Q: The target is the anticodon binding domain protein from Rhabditida: MVDLRFNTTFQAKIIRIHESVNAYAREVKNKLYSEGFEVEFDEYCPDTLNKQIRRAMQAQFNFILVVGQKEMKNSTVNVRTRDNQGRREVHLDELIAIFRRLEAEYTKECDVLPF

The starting nanobody, numbered sequentially, is: QVQLVESGGGLVQPGGSLRLSCAASGSIFSRNTHGWYRQAPGKQRELVAHIINPDLIVYADSVKGRFTISRDNAKNTVYLQMNSLKPEDTAVYYCNEYSYRRSGSSSGDYDAYESWGQGTQVTVSS

Predicted structure:
């Protein structure tokens, strides 16, 4: 199957640590969206960070992208997978390349040539 | 099982050069992200460089223009060419490999996979 941009092979949610980085979180969302990746960001969510992460995992997001002051300064996101094992700061350009690779790998799996 | 083995470290004078190698042992070399990190005594481990493919390489600001990361996919090897070395480059250099893969039969689930080498010492001193 060729994955279309609006048929999600994965779903990501951006969670900002503090409202002071809302503009950066919006920039991350817009950049990912311009690259064809639909990501969610609730700019005005009143929940605590841990509650937002837990709810995103319950809502079946595959990737949770946490951003705070460190990430804004470094142009990065802190990437977590659904099982919350391991946390890794990833530059935004690298994240885009990773997402494109995951799309390509998904297409190969559908063509019965798994990696 | 993937194992990463660094080599090429050593003692070098300021202004000198070293080339680090990181060989991935195993029968499969995937299109994972590869990188080099370093840790000086009393400091946190920091990124030096990442390579995802020939067209996307990220360097720490402190090494831009002096260090070059590259990969040889046929040899399952990642390189770090270090030129114009300075005493502040003294550290243990670690090779890193990471990727995200779909897991199990659950549609849309991904797991993170990461491996580290044991490190190679680089010492820059007169």
């Amino acid at each position: 199957m060729v994955d279309l941009r609006f048929n999600t092979t994965f779903q990501a949610k951006i969670i900002r640590i503090h409202e002071s980085v809302n503009a950066y979180a919006r920039e991350v969302k817009n950049k990912l969206y311009s690259e064809g990746f639909e990501v969610e960001f609730d700019e005005y969510c009143p929940d605590t960070l841990n509650k937002q992460i837990r709810r995103a995992m319950q809502a079946q997001f595959n990737f949770i992208l946490v951003v705070g002051q460190k990430e804004m300064k470094n142009s990065t996101v802190n990437v977590r997978t659904r099982d919350n094992q391991g946390r890794r700061e990833v530059h935004l350009d690298e994240l885009i390349a990773i997402f494109r690779r995951l799309e390509a790998e998904y297409t190969k799996e559908c063509d019965v040539l798994p990696f | 099982q993937v194992q990463l083995v660094e080599s090429g470290g050593g003692l070098v004078q300021p202004g000198g050069s070293l080339r680090l190698s990181c060989a991935a042992s195993g029968s499969i070399f995937s299109r994972n992200t590869h990188g080099w990190y370093r840790q000086a005594p009393g400091k946190q481990r920091e990124l030096v460089a990442h390579i995802i493919n020939p067209d996307l390489i990220v360097y720490a600001d402190s090494v831009k223009g002096r260090f070059t990361i590259s990969r040889d996919n046929a040899k399952n090897t990642v390189y770090l060419q270090m030129n114009s070395l300075k005493p502040e480059d003294t550290a243990v250099y670690y090779c890193n490999e990471y990727s995200y893969r779909r897991s199990g039969s659950s549609s849309g689930d991904y797991d993170a996979y990461e491996s580290w080498g044991q490190g190679t010492q680089v010492t820059v001193s007169s």

A: All structures and outcomes here are computed by a structural model and remain unverified by measurement.

Q: Is complex formation favoured or disfavoured by mutating the binder from I to L at position 52?

A: Favoured, the model predicts. In CDR2, I52 rests against the target's helical E94 and A97, whereas leucine only grazes these and I98. The contacts don't explain the gain, but this variant becomes the current lead.

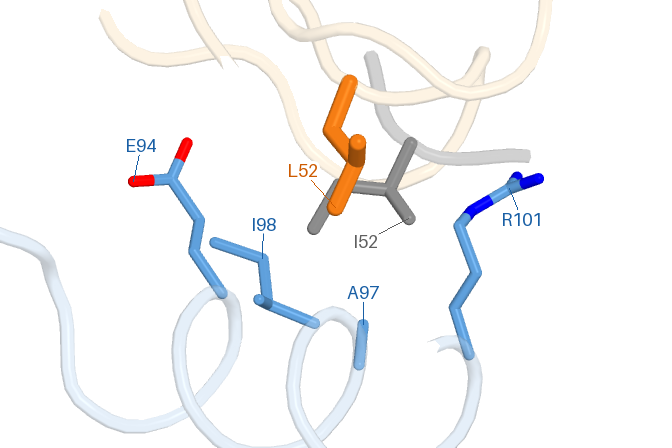
I to L at position 52, old side chain gray and new orange, with target E94, A97, I98 and R101 in blue. Here and below, any dashes link polar atoms that lie close in one sampled model; only those that persist from model to model count as bonds in the text.

Q: What is the effect of V to I at position 58, A to S at 112 and E to D at 114?

A: Positive for predicted binding. In CDR2, V58 hardly reaches target E94, while the larger isoleucine packs against target H91. In CDR3, position 112 stays at the fringe and D114 preserves the salt bridge to target R88. The added packing may help, though no mutation is tested alone. All three carry forward.

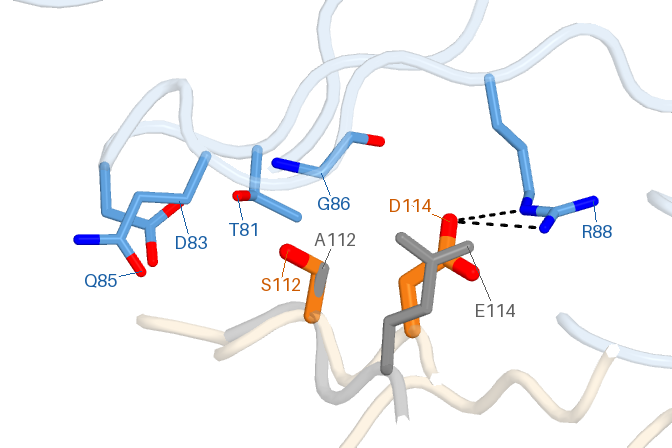
A to S at position 112 and E to D at 114, near target T81, D83 and R88.

Q: Does a variant with H to Y at position 50 and D to Y at 109 keep, gain or lose binding?

A: It is expected to lose a great deal. Y50 still lies against target E94 but lacks the histidine's hydrogen bond. In CDR3, Y109 replaces a salt bridge to target R82 with a hydrogen bond and packing. Either loss could matter, and neither mutation is kept.

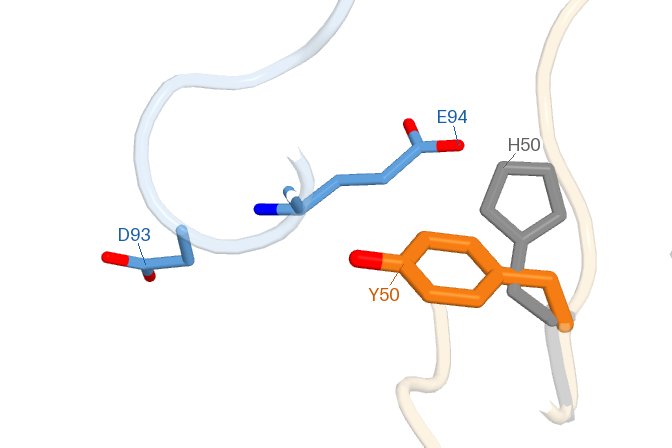
H to Y at position 50 beside target D93 and E94, with the old binder overlaid on the new pose.

Q: Do S to D at position 112 and D to L at 114 favour the complex?

A: They strongly disfavour it in the prediction, and the model cannot place the binder reliably. Leucine cannot form D114's salt bridge to target R88, and D112 may bring an acid too near target D83. Without a trustworthy structure, both explanations are tentative.

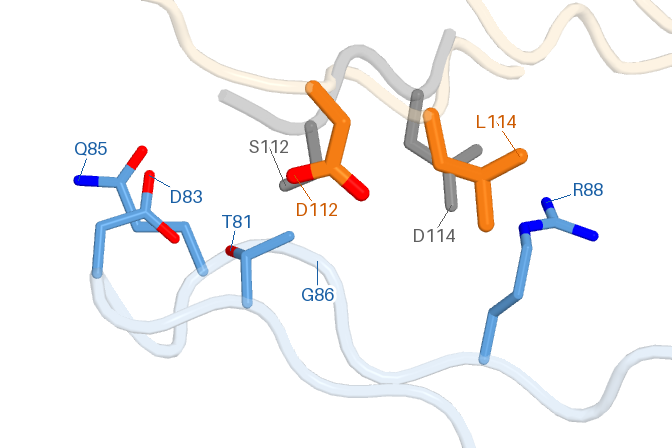
S to D at position 112 and D to L at 114, overlaid on the earlier pose near target D83 and R88.

Q: What do I to Y at position 58 and Y to L at 98 do to binding?

A: Negative, heavily so, by prediction. Y58 retains the packing against target H91. In CDR3, Y98 spans the target's R88, V90 and I98 and hydrogen-bonds to its E94, while leucine keeps only R88. That shorter reach is the likelier cause, though the mutations come together.

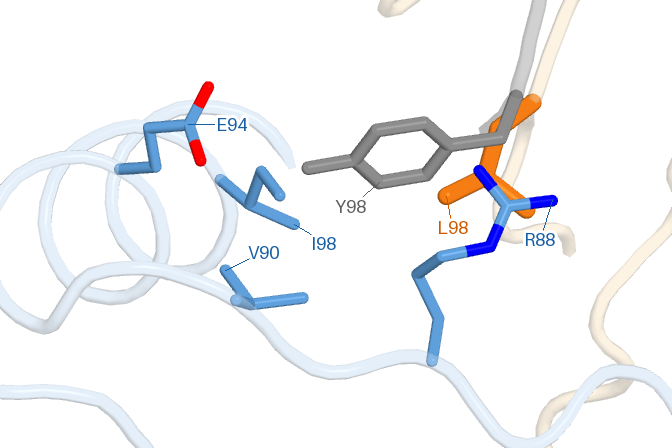
Y to L at position 98, with target R88, V90, E94 and I98.

Q: Is binding kept, gained or lost with Y to F at position 110 and Y to S at 113?

A: Likely gained, in the model. Both rings at CDR3 position 110 sit against target F10, F63 and L102, with phenylalanine also touching N62. Neither residue at 113 makes a lasting contact. The binder's R102 picks up bonds to target T9, E103 and the L102 backbone, so the loop may settle differently. The pair joins the current lead with credit unassigned.

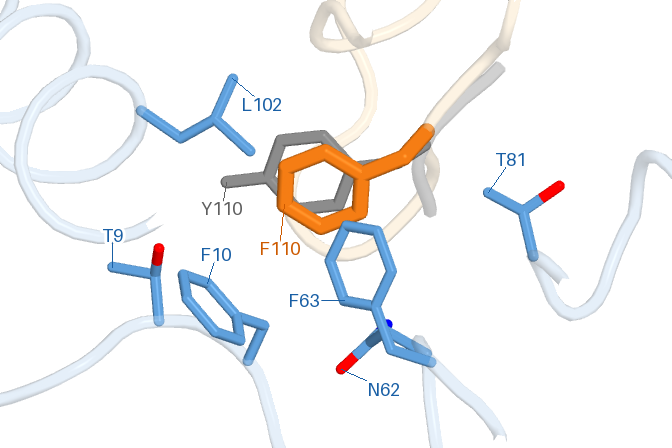
Y to F at position 110, with target F10, N62, F63 and L102.

Q: Is the complex favoured by N to S at position 96?

A: It is predicted to be strongly disfavoured. N96, at the base of CDR3, hydrogen-bonds to target R88, and serine seems too short to do so. The binder's R102 also loses its links to target T9 and E103, and new contacts elsewhere apparently fail to compensate.

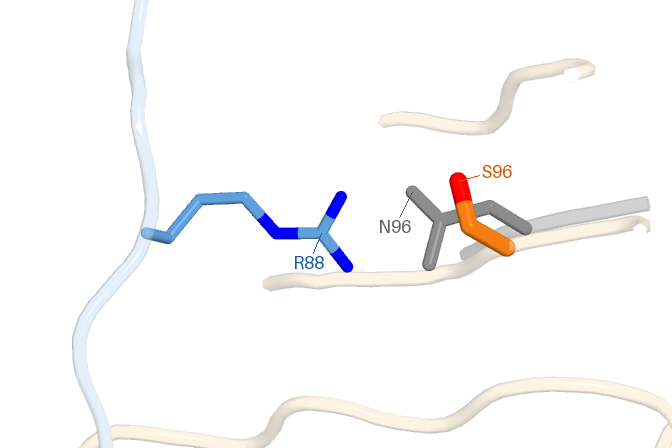
N to S at position 96, beside target R88.

Q: What effect comes from R to D at position 31, R to V at 102 and S to N at 112?

A: A sharply negative one on modelled binding, and the binder shifts position. In CDR1, R31 pairs with target E105 and bonds through the backbone to target R101; aspartate loses both. V102 packs against target E105 and Y106 without arginine's polar bonds, and N112 drops the hydrogen bonds serine now makes to target N84. Removing two positive charges beside target glutamates plausibly contributes.

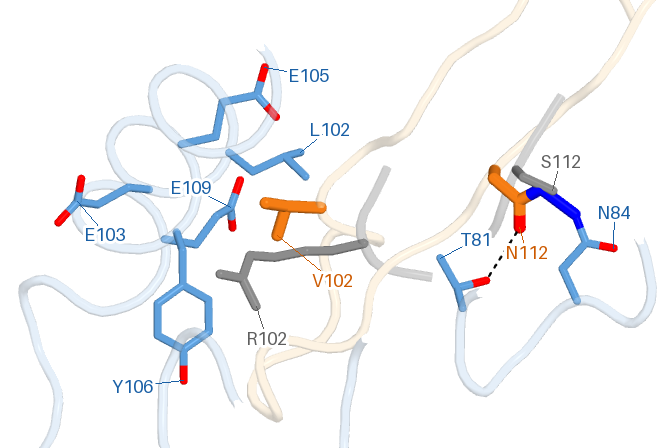
R to V at position 102 and S to N at 112, with target N84, E103, E105 and Y106.

Q: Does the variant with only Y to I at position 98 keep, gain or lose binding?

A: It is expected to lose much of it. Like leucine, isoleucine retains target R88 but gives up V90, I98 and the hydrogen bond to E94. The binder also moves, breaking the bond from its framework Y37 to target R88. This site appears to need tyrosine's length, and perhaps its hydroxyl.

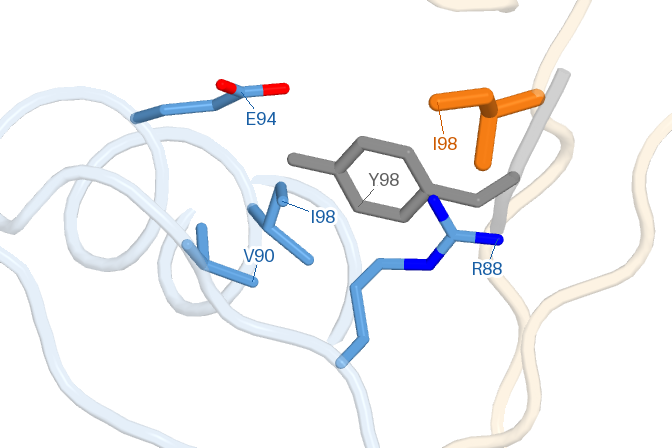
Y to I at position 98, with target R88, V90, E94 and I98.

Q: Do R to H at position 31 and L to M at 56 favour or disfavour the complex?

A: Disfavour it, according to the model. H31 keeps the contacts with target R101, but the salt bridge to target E105 becomes a hydrogen bond. In CDR2, methionine covers target D93 and E94 as leucine does. The lost charge is a plausible cause, although the bridge from binder R102 to target E103 also disappears.

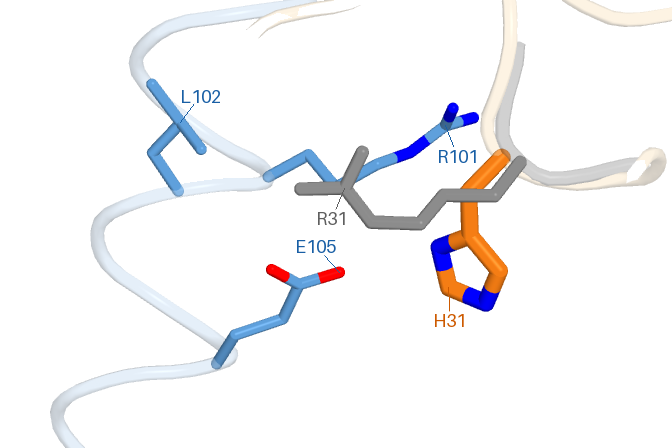
R to H at position 31, with target R101, L102 and E105.

Q: What is the effect of R to K at position 31, G to T at 108 and F to L at 110?

A: Negative, as computed. K31 preserves the bridge to target E105 but loses the backbone bond to target R101. T108 keeps glycine's backbone bond to target N62, while the smaller L110 no longer reaches target F10. Binder R102 sheds its polar bonds too, so no single cause stands out.

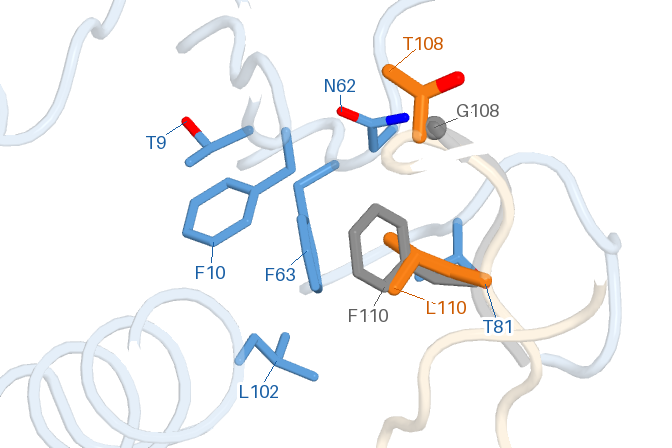
G to T at position 108 and F to L at 110, near target F10, N62 and F63.

Q: Is binding kept, gained or lost with Y to L at position 100?

A: Some is likely lost, the model suggests. In CDR3, Y100 lies against the target's F63, V79, T81 and I98. Leucine gains target L102 and a backbone bond to target R101 but leaves the strand residues V79 and T81. An aromatic ring probably fills this largely hydrophobic patch better.

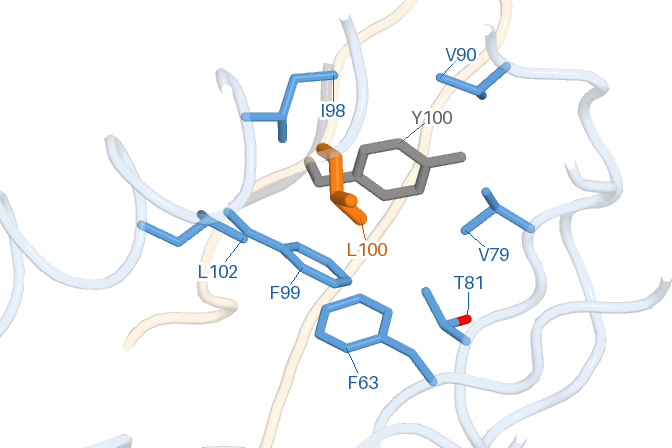
Y to L at position 100, with target F63, V79, T81, I98 and L102.

Q: Is the complex favoured by Y to L at both positions 98 and 100, with D to T at 114?

A: It is heavily disfavoured in the prediction, with no dependable binding arrangement. The variant removes two rings from the target's hydrophobic surface and the acid that pairs with its R88. This fits the earlier losses, but the new contacts cannot be judged.

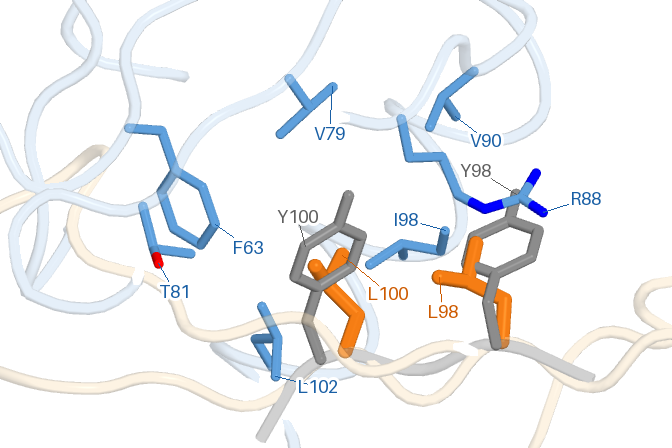
Y to L at positions 98 and 100, overlaid on the earlier pose near target F63, R88 and I98.

Q: What is the effect of Y to F at position 100, R to Q at 101 and G to L at 108?

A: Negative, by prediction. F100 retains tyrosine's packing and adds target V90, position 101 still just brushes target L102, and L108 keeps the backbone bond to target N62. These contacts don't account for the decline, though binder R102 does let go of target T9 and E103.

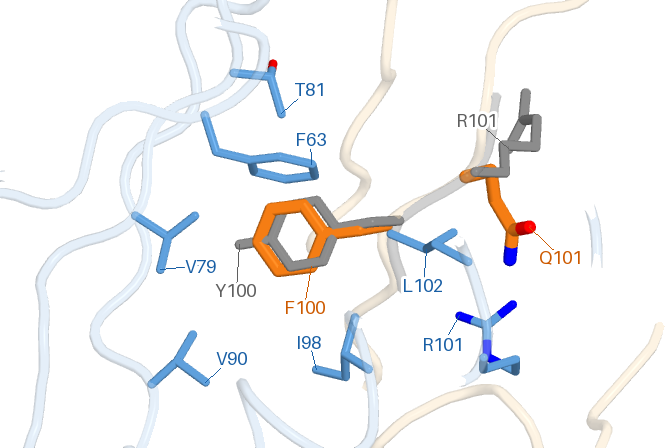
Y to F at position 100 and R to Q at 101, near target F63, V90 and L102.

Q: Does a variant with T to S at position 33, R to I at 102 and D to E at 114 keep, gain or lose binding?

A: A large loss is expected. In CDR1, S33 gains a hydrogen bond to target E94, and E114 still pairs with target R88. I102, like valine before it, lies against target E105 and Y106 without arginine's hydrogen bonds or its bridge to target E103. That makes it the main suspect, though it is not tested alone.

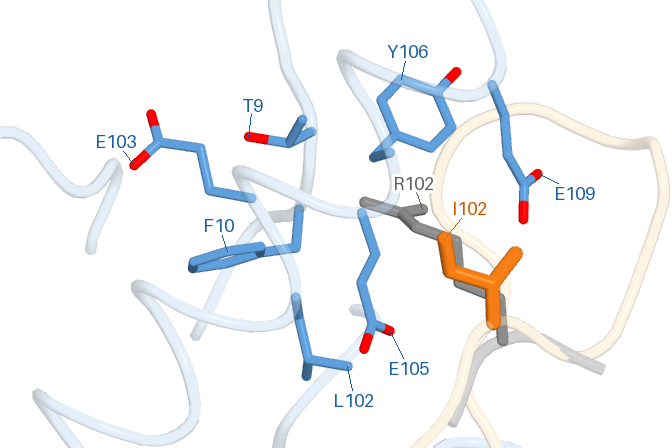
R to I at position 102, with target T9, E103, E105 and Y106.

Q: Is the complex favoured or disfavoured by F to Y at position 110?

A: Neither; predicted binding is about the same, and the current lead stays. Tyrosine keeps the packing and adds a hydrogen bond to the backbone of target T9, while binder R102 loses its polar bonds. Either ring seems acceptable, which suggests that the earlier gain owes something to serine at 113.

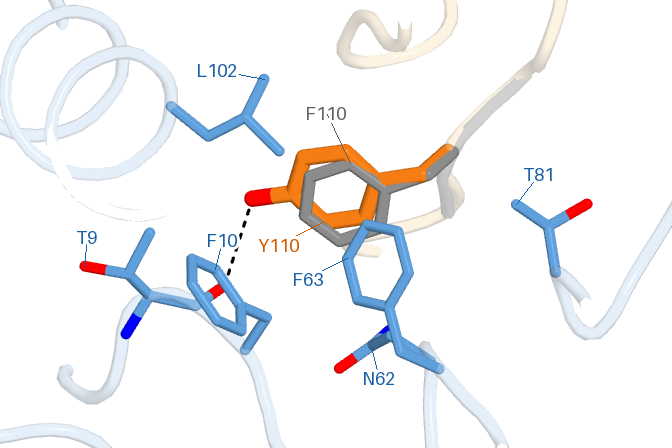
F to Y at position 110, with target T9, F10, F63 and L102.

Q: What is the effect of R to I at position 31, L to N at 56 and F to Y at 110?

A: Strongly negative for modelled binding. I31 still touches target R101 but loses the backbone bond and the bridge to target E105. N56 trades packing on target D93 and E94 for a hydrogen bond to the D93 backbone. Y110 packs as before and is neutral alone, which points to the other two mutations.

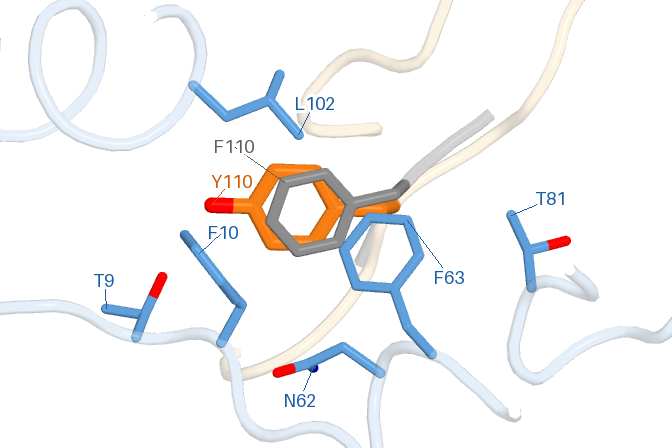
F to Y at position 110 in this variant, with target F10, N62, F63 and L102.

Q: Is binding kept, gained or lost with D to L at position 109?

A: Much of it is predicted to be lost. D109 forms a salt bridge with R82 in a target loop, despite the like charge of target D83 nearby. Leucine merely rests against R82. Together with the earlier tyrosine variant, this suggests that packing cannot replace the charge pair.

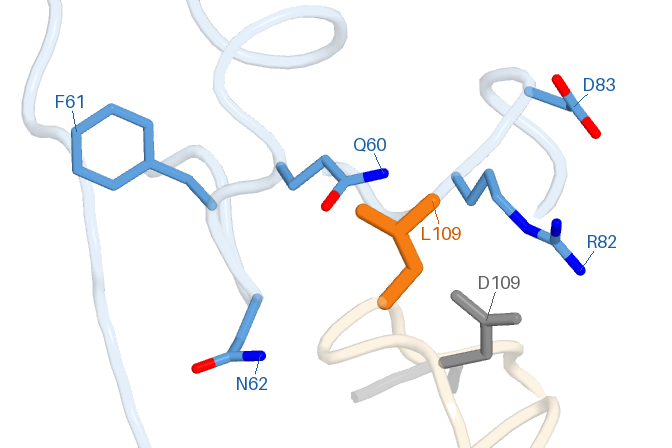
D to L at position 109, with target N62, R82 and D83.

Q: Which design is best overall?

A: The current lead, with a confidently modelled interface and far better predicted binding than the start. It carries I to L at position 52, V to I at 58, Y to F at 110, A to S at 112, Y to S at 113 and E to D at 114.

Its sequence is: QVQLVESGGGLVQPGGSLRLSCAASGSIFSRNTHGWYRQAPGKQRELVAHILNPDLIIYADSVKGRFTISRDNAKNTVYLQMNSLKPEDTAVYYCNEYSYRRSGSSSGDFDSSDSWGQGTQVTVSS

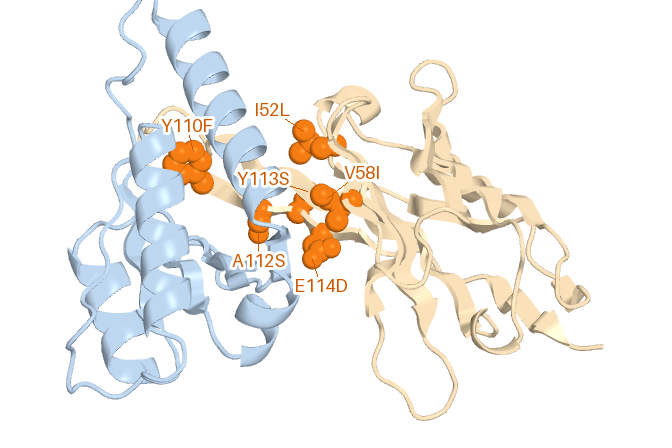
The final complex, target pale blue and binder pale orange, with side chains that differ from the start as orange spheres.

Q: What does this target want from a binder?

A: The predictions favour aromatic rings on its hydrophobic surface: binder Y98 across target R88, V90 and I98, binder Y100 over target F63, V79 and T81, and F or Y at 110 against target F10, F63 and L102.

Around those rings, they favour matched polar partners. Target R88 is held by the binder's Y37, N96 and an acid at 114, target R82 by binder D109, and target E94 by binder H50 and Y98. Arginines at binder positions 31 and 102 face target E105 and E103, though the evidence for them comes from combined mutations. The best design also has leucine at 52 and 56, isoleucine at 58 and serine at 112 and 113.

The predictions argue against swapping the rings for aliphatic side chains, shortening N96, or replacing salt-bridging residues with hydrophobic ones.